Mutating a minibinder against an SDR family oxidoreductase

The target is an SDR family oxidoreductase from Myxococcota: MKTALVTGASRGLGEALVDALVARGVRVAGVARDAVALERIRARHGAAFVPIAADVGEPGAAARVAGAALGALGSLDLLVHNASALGPVPLRPLLEVGEDDLLDVLRTNLVGPHALTLRLVGAMALRGAGTVVGISSDAAVEHYPGWGVYGASKAAQDHLFGTLAAEQPDLRFITVDPGEMDTTMHADAIPEADPATLRRPADVARALLDHLDVAGSGRAALEVA

The starting binder has 63 residues: DLLAEFYRLYEKLKQEYRRLKAAGDPDNAEILREILKDMLKALQAIYDLENGVDPEDVIEKFR

The two are predicted to dock like this:
Amino acid sequence: MKTALVTGASRGLGEALVDALVARGVRVAGVARDAVALERIRARHGAAFVPIAADVGEPGAAARVAGAALGALGSLDLLVHNASALGPVPLRPLLEVGEDDLLDVLRTNLVGPHALTLRLVGAMALRGAGTVVGISSDAAVEHYPGWGVYGASKAAQDHLFGTLAAEQPDLRFITVDPGEMDTTMHADAIPEADPATLRRPADVARALLDHLDVAGSGRAALEVA
Amino acid sequence: DLLAEFYRLYEKLKQEYRRLKAAGDPDNAEILREILKDMLKALQAIYDLENGVDPEDVIEKFR
Repeated sequence: MKTALVTGASRGLGEALVDALVARGVRVAGVARDAVALERIRARHGAAFVPIAADVGEPGAAARVAGAALGALGSLDLLVHNASALGPVPLRPLLEVGEDDLLDVLRTNLVGPHALTLRLVGAMALRGAGTVVGISSDAAVEHYPGWGVYGASKAAQDHLFGTLAAEQPDLRFITVDPGEMDTTMHADAIPEADPATLRRPADVARALLDHLDVAGSGRAALEVA
Repeated sequence: DLLAEFYRLYEKLKQEYRRLKAAGDPDNAEILREILKDMLKALQAIYDLENGVDPEDVIEKFR
């Protein structure tokens, strides 16, 4: 594994994944909206990190991101769809979520990621190797009140990855449930959560990369020591 | 504050749900269902407080 693209790279799990991948000698392109945060990561990692300021949910972003990533990296071994939208905050019963909020979550969590995969998977398929990872959630399989649109988006991602795995057997399509992490997203969802009950993003990033060392395609819940 | 208390209750309920679900005991099905019901009540209280509903009315409805 020599090159990776990570979305949502400016904080939380995305930033921790960038750090862990660079520590393994991987060149990483990172996508996030916050150009200032991406530049801080670039300053830390130098030439090993390529910042790409973009919103993966916006129309046309996939083509620009794919072009920038392949232009800088030359090839792509790993694509991580980590960028994610929670939906409206505070969390609310699903019948209180309007269709525009649903569409916005689906654009960021499902449609944009799929469009990016379409533009990048061809380069992997020509080499007969590559891994695409989607960050999922137990909200994709459990029906927690308040997590309805978020959970629906992750369930849809899981299903698309299963179909891609069946249609592209030479590539890996992996979705992972990272558990509950100490991140800004979790704090937006549950402001009073006890940090002692939350996983550290660095530990989850290590567990994810260890999982990728041995796993085939499929959905997995990450085990963190 | 009351909002913070409902958030803490919501998180505790979700953690308990996840713990019982991981145990995989089919005898927990009704308990899991009751936890989801209580999570919905806490969620509704949070949402009402965030929208400016009178805390006394929120407490009365939560009961």

The site is made mostly of loops. Binder helix 1 runs past the target's I190, P191 and E192 toward an acidic patch formed by D138, E142 and E180. Helix 2 covers the target's P90 to P93, and both helices meet its loop from Y144 to W147. All structures and effects on binding here are computed, not measured. Each mutant is made from, and compared with, the best design so far, called the parent.

The first mutant combines R18I and Q44V, and its predicted affinity falls far below the parent's. In helix 1, R18 forms salt bridges with the target's D138 and E180, whereas isoleucine finds no lasting partner. In helix 2, Q44 only grazes the target's P93, but V44 lies against L70 and G71, outside the site, suggesting that the binder has shifted. Lost charge pairing is a plausible cause, though either mutation could contribute. Neither is kept.

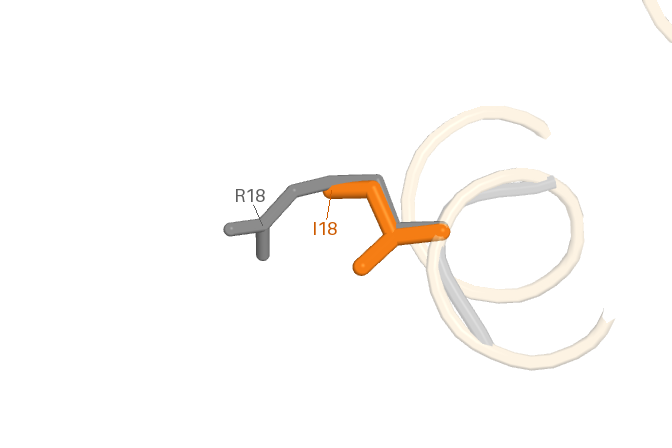
R18I, with the old binder laid onto the new pose, the old side chain gray and the new one orange; target residues, blue in close-ups, are too distant to be drawn. These views use one predicted model apiece and draw its polar contacts as dashes; the text follows the consensus of the predictions, so the two can differ.

The A4Y and Y10L mutant is predicted to be less able to bind the target. Position 4 touches the target's E192 either way. Further along helix 1, Y10 hydrogen bonds to the target's W147 and the backbone of P145, and rests on I190. Leucine has no hydroxyl and merely brushes W147. The binder's R8 also loses its salt bridge to E192, so the harm may have several sources. The parent stays.

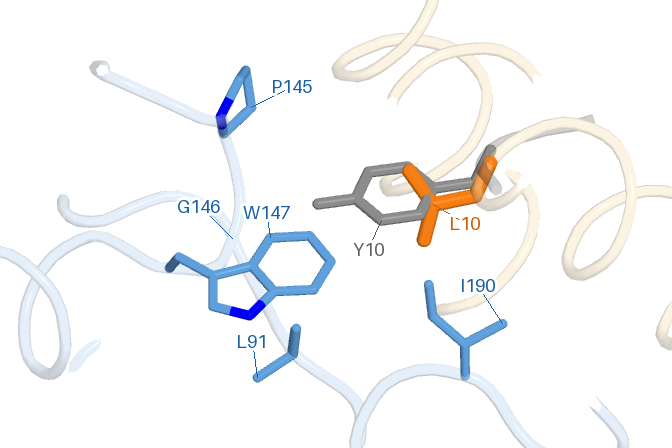
Y10L, with target residues P145, W147 and I190.

The binder bearing L43M is expected to stick to the target worse than the parent. In helix 2, L43 nestles among the target's L91, R92, P93, P145 and G146. Methionine keeps all but G146, while the binder's Y47 loses touch with E96. A longer, more flexible side chain may fit less neatly between these loops, and the mutation is dropped.

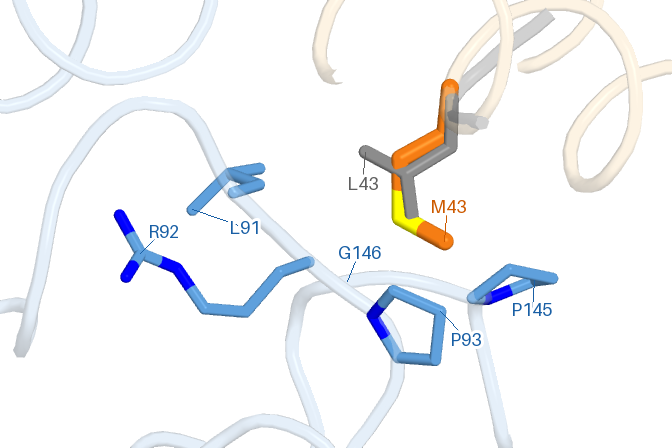
L43M, with target residues L91, R92, P93, P145 and G146.

If E11W is introduced, binding is predicted to improve. In helix 1, E11 lies against the target's I190 and A193 but puts a negative charge near E180. Tryptophan keeps that packing and extends it to the target's E180, H186 and L198. Relief of repulsion and the broad ring surface probably both help. This mutant becomes the parent.

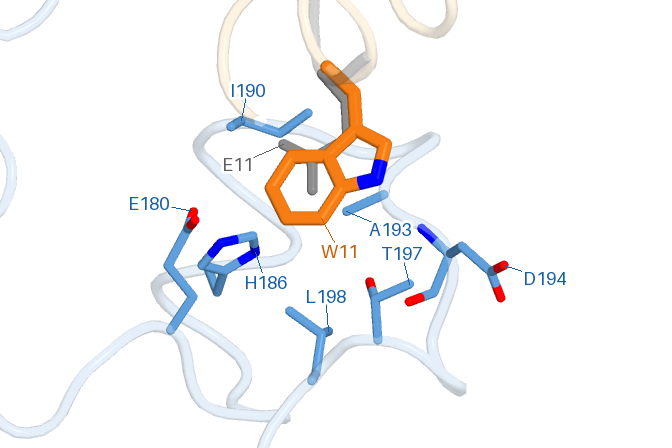
E11W, with target residues E180, H186, I190, A193 and L198.

With A4M and Y7F, the binder's modelled grip is far worse. Near the start of helix 1, the parent's A4 touches the target's E192, and Y7 lies across I190, P191 and E192. The mutations add bulk at one position and remove a hydroxyl at the other. The mutant cannot be placed reliably on the target, so contacts cannot say which matters. Both are discarded.

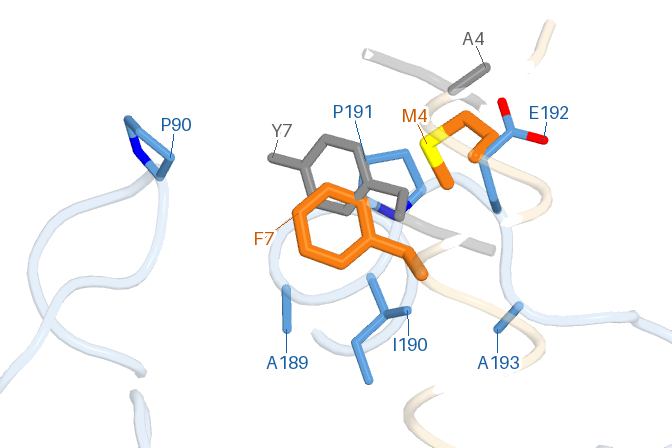
Y7F and A4M, with the mutant laid onto the earlier design's pose beside target residues I190, P191 and E192.

For the W11I and Y17N mutant, computed affinity drops sharply. Isoleucine touches the target's I190, E192 and A193 but gives up tryptophan's reach to E180, H186 and L198. Later in helix 1, Y17 hydrogen bonds to the target's E142 and leans on Y144, and the shorter asparagine scarcely reaches either. The binder's R8 also lets go of E192. Both lost rings may contribute, and the parent stays.

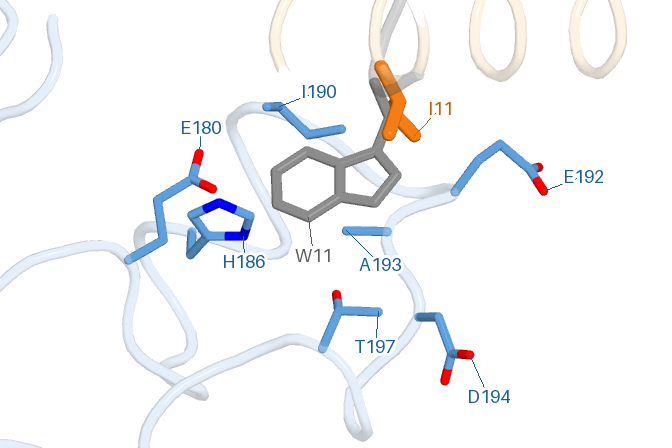
W11I, with target residues E180, H186, I190, E192 and A193.

The W11H and L43V mutations are predicted to leave the binder better able to bind. Histidine gives up the target's H186 and L198 but stays against I190 and A193, and it adds hydrogen bonds to E180 and the backbone of D194. Both H11 and the binder's Q15 now touch the target's T197. The smaller V43 keeps the target's L91, P93 and P145 while losing R92 and G146. The new hydrogen bonds are an appealing explanation, but neither mutation is tested alone. Both pass into the new parent.

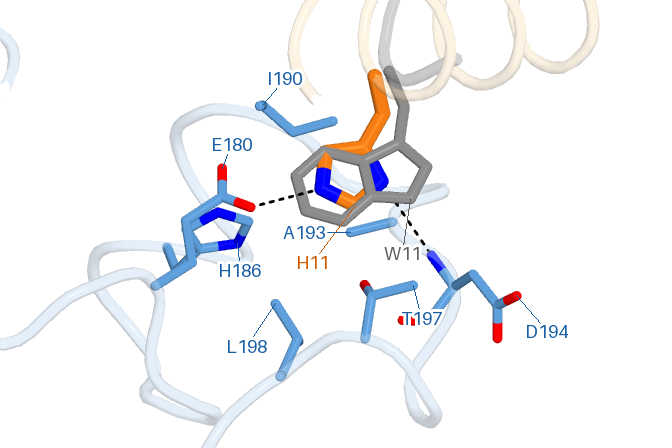
W11H, with target residues E180, I190, A193, D194 and T197.

The binder bearing K37R is expected to stick about as well as the parent. Neither lysine nor arginine makes a persistent target contact from this helix 2 position, and the charge is unchanged. The binder's Q44 settles against the target's P93 without evident benefit, so K37 stays.

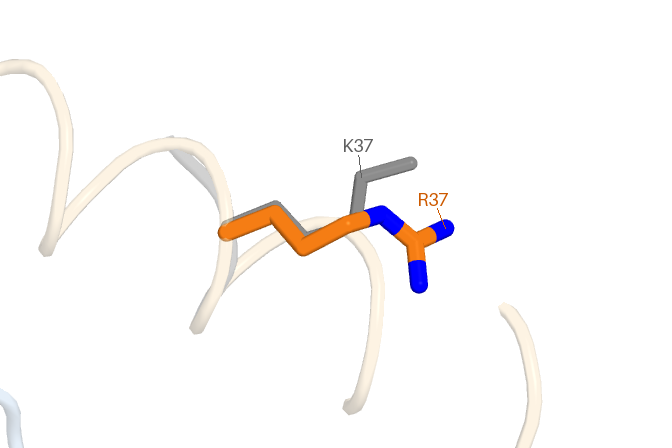
K37R, with no target residue near enough to be drawn.

If A4S and R8K are introduced, predicted binding stays about the same. Both helix 1 positions still touch the target's E192, although lysine does not reproduce arginine's salt bridge. That bridge appears to add little, unless serine compensates for it. The parent is unchanged.

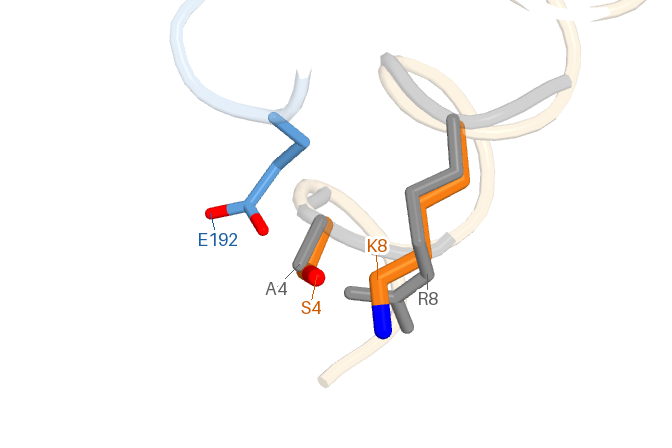
R8K and A4S, with target residue E192.

With E50T, the binder is predicted to grip the target far worse. In helix 2, E50 rests against the target's P90, while the mutant has no dependable placement. That modest contact does not explain so large a loss. Threonine is shorter, uncharged and less suited to a helix, and any of these could matter. E50 is retained.

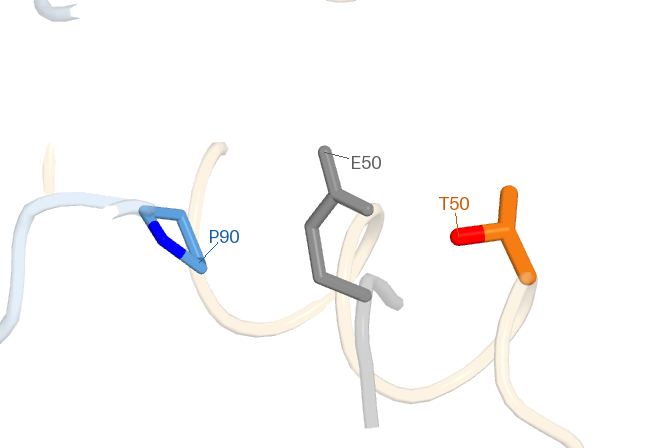
E50T, with the mutant laid onto the earlier design's pose beside target residue P90.

The mutant carrying H11N and K14L has lower computed affinity than the parent. Asparagine keeps only the target's I190, losing histidine's hydrogen bonds and its other packing. One helical turn along, leucine touches the target's Y144 as K14 does, but cannot form its salt bridge with E180. Both mutations thus take a partner from E180, which may explain the decline. Neither is kept.

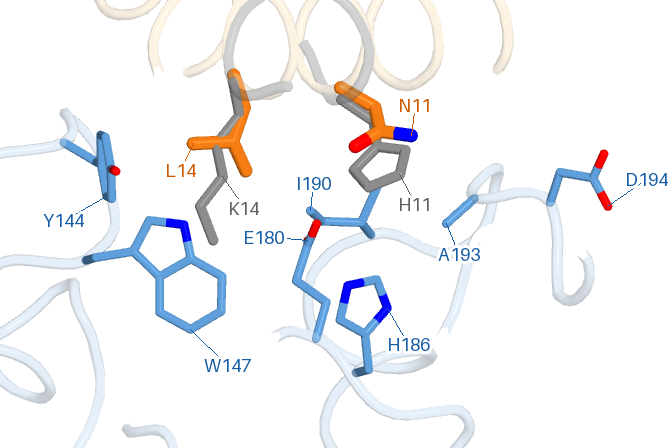
H11N and K14L, with target residues Y144, E180, I190 and D194.

The Y10K mutation is predicted to leave the binder much less able to bind. Lysine touches the target's W147 and hydrogen bonds to the backbone of A189, but tyrosine's hydrogen bonds to P145 and W147 disappear. Other contacts rearrange, with the binder's L36 leaving Y144 and V43 trading L91 for R92. A rigid ring tipped with a hydroxyl seems to suit this loop, consistent with the earlier mutant containing Y10L. Y10 stays.

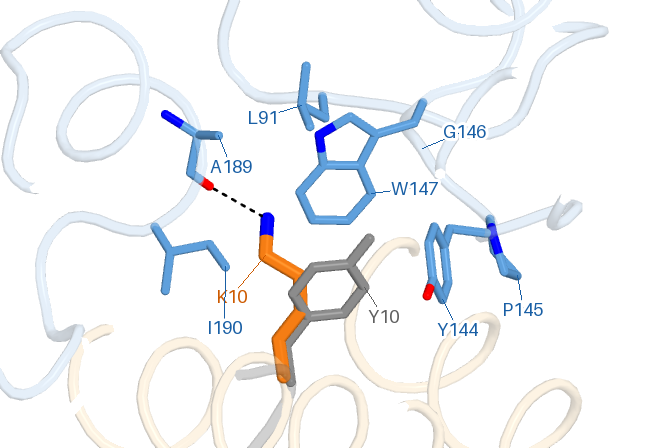
Y10K, with target residues P145, W147, A189 and I190.

The binder bearing R8K alone is expected to stick about as well as the parent. Lysine again touches the target's E192 without the salt bridge. With no serine at position 4 to compensate, the bridge looks dispensable, as charge pairs exposed to water often are. The parent keeps R8.

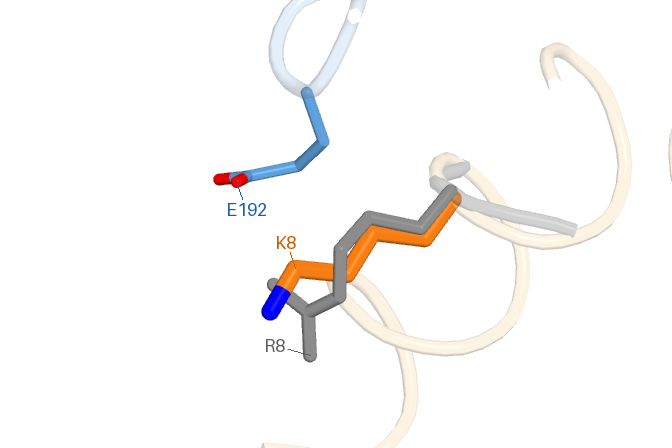
R8K, with target residue E192.

If H11Y is introduced, modelled binding is essentially unchanged. Tyrosine loses histidine's hydrogen bonds to the target's E180 and D194, but forms one with T197 and lies against H186, I190 and A193. The binder's Q15 leaves T197. Different rings can apparently serve here through different polar partners. H11 remains.

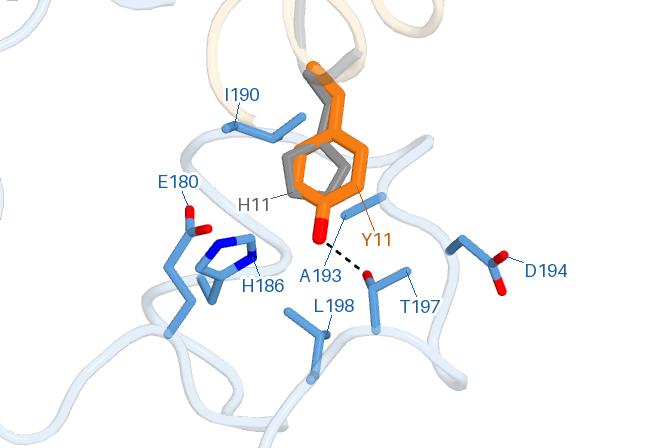
H11Y, with target residues H186, I190, A193 and T197.

With L40N, the binder's predicted grip is much weaker. In helix 2, L40 covers the target's P93 and P145. Asparagine leaves both for L91, and the binder's L36 loses the target's Y144. A polar amide is probably a poor match for nonpolar proline rings, which offer it no hydrogen bonds in return for displaced water. L40 is kept.

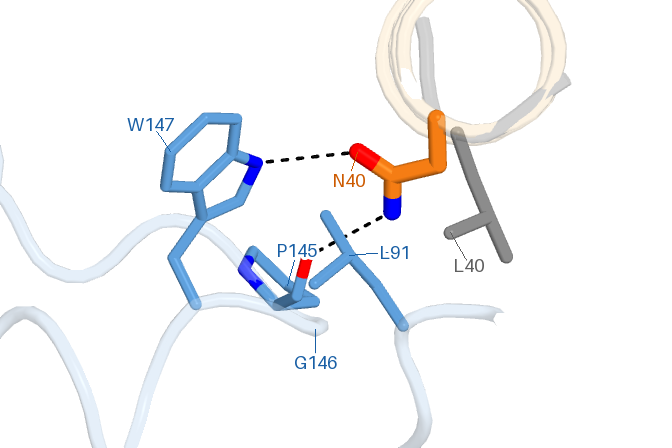
L40N, with the old binder laid onto the new pose beside target residues L91, P145, G146 and W147.

The best design overall carries E11H and L43V and is predicted, with a confident interface, to bind better than the start: DLLAEFYRLYHKLKQEYRRLKAAGDPDNAEILREILKDMLKAVQAIYDLENGVDPEDVIEKFR

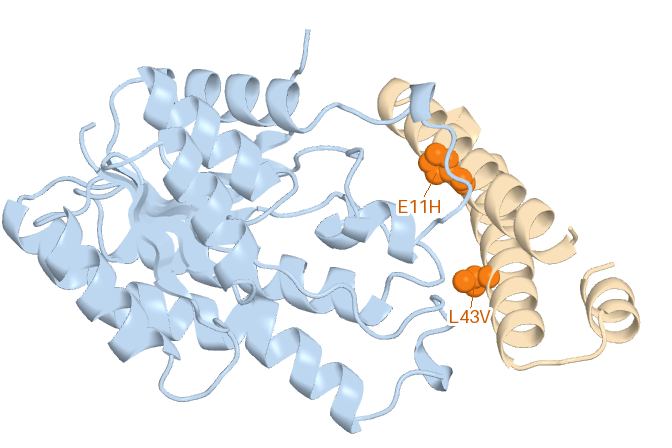
The whole final complex, with the target pale blue, the binder pale orange and the side chains changed by E11H and L43V as orange spheres.

Against this target, the predictions favor a helix 1 that combines rings with positive charge. Binder position 10 does best with tyrosine, bonded to the target's P145 and W147. Position 11 prefers an aromatic ring, such as histidine or tyrosine, to an acid beside the target's E180. The binder's K14, Y17 and R18 serve the acidic patch and look worth preserving, as do A4 and Y7 near the target's E192, though the evidence comes from paired mutations. Positions 8 and 37 accept either lysine or arginine.

On helix 2, the predictions favor nonpolar side chains over the target's P93 and P145, with leucine at binder position 40 and valine or leucine at 43, along with glutamate at 50. They argue against asparagine at 40, methionine at 43, threonine at 50 and lysine at 10, and against stripping the target's acidic patch of its partners.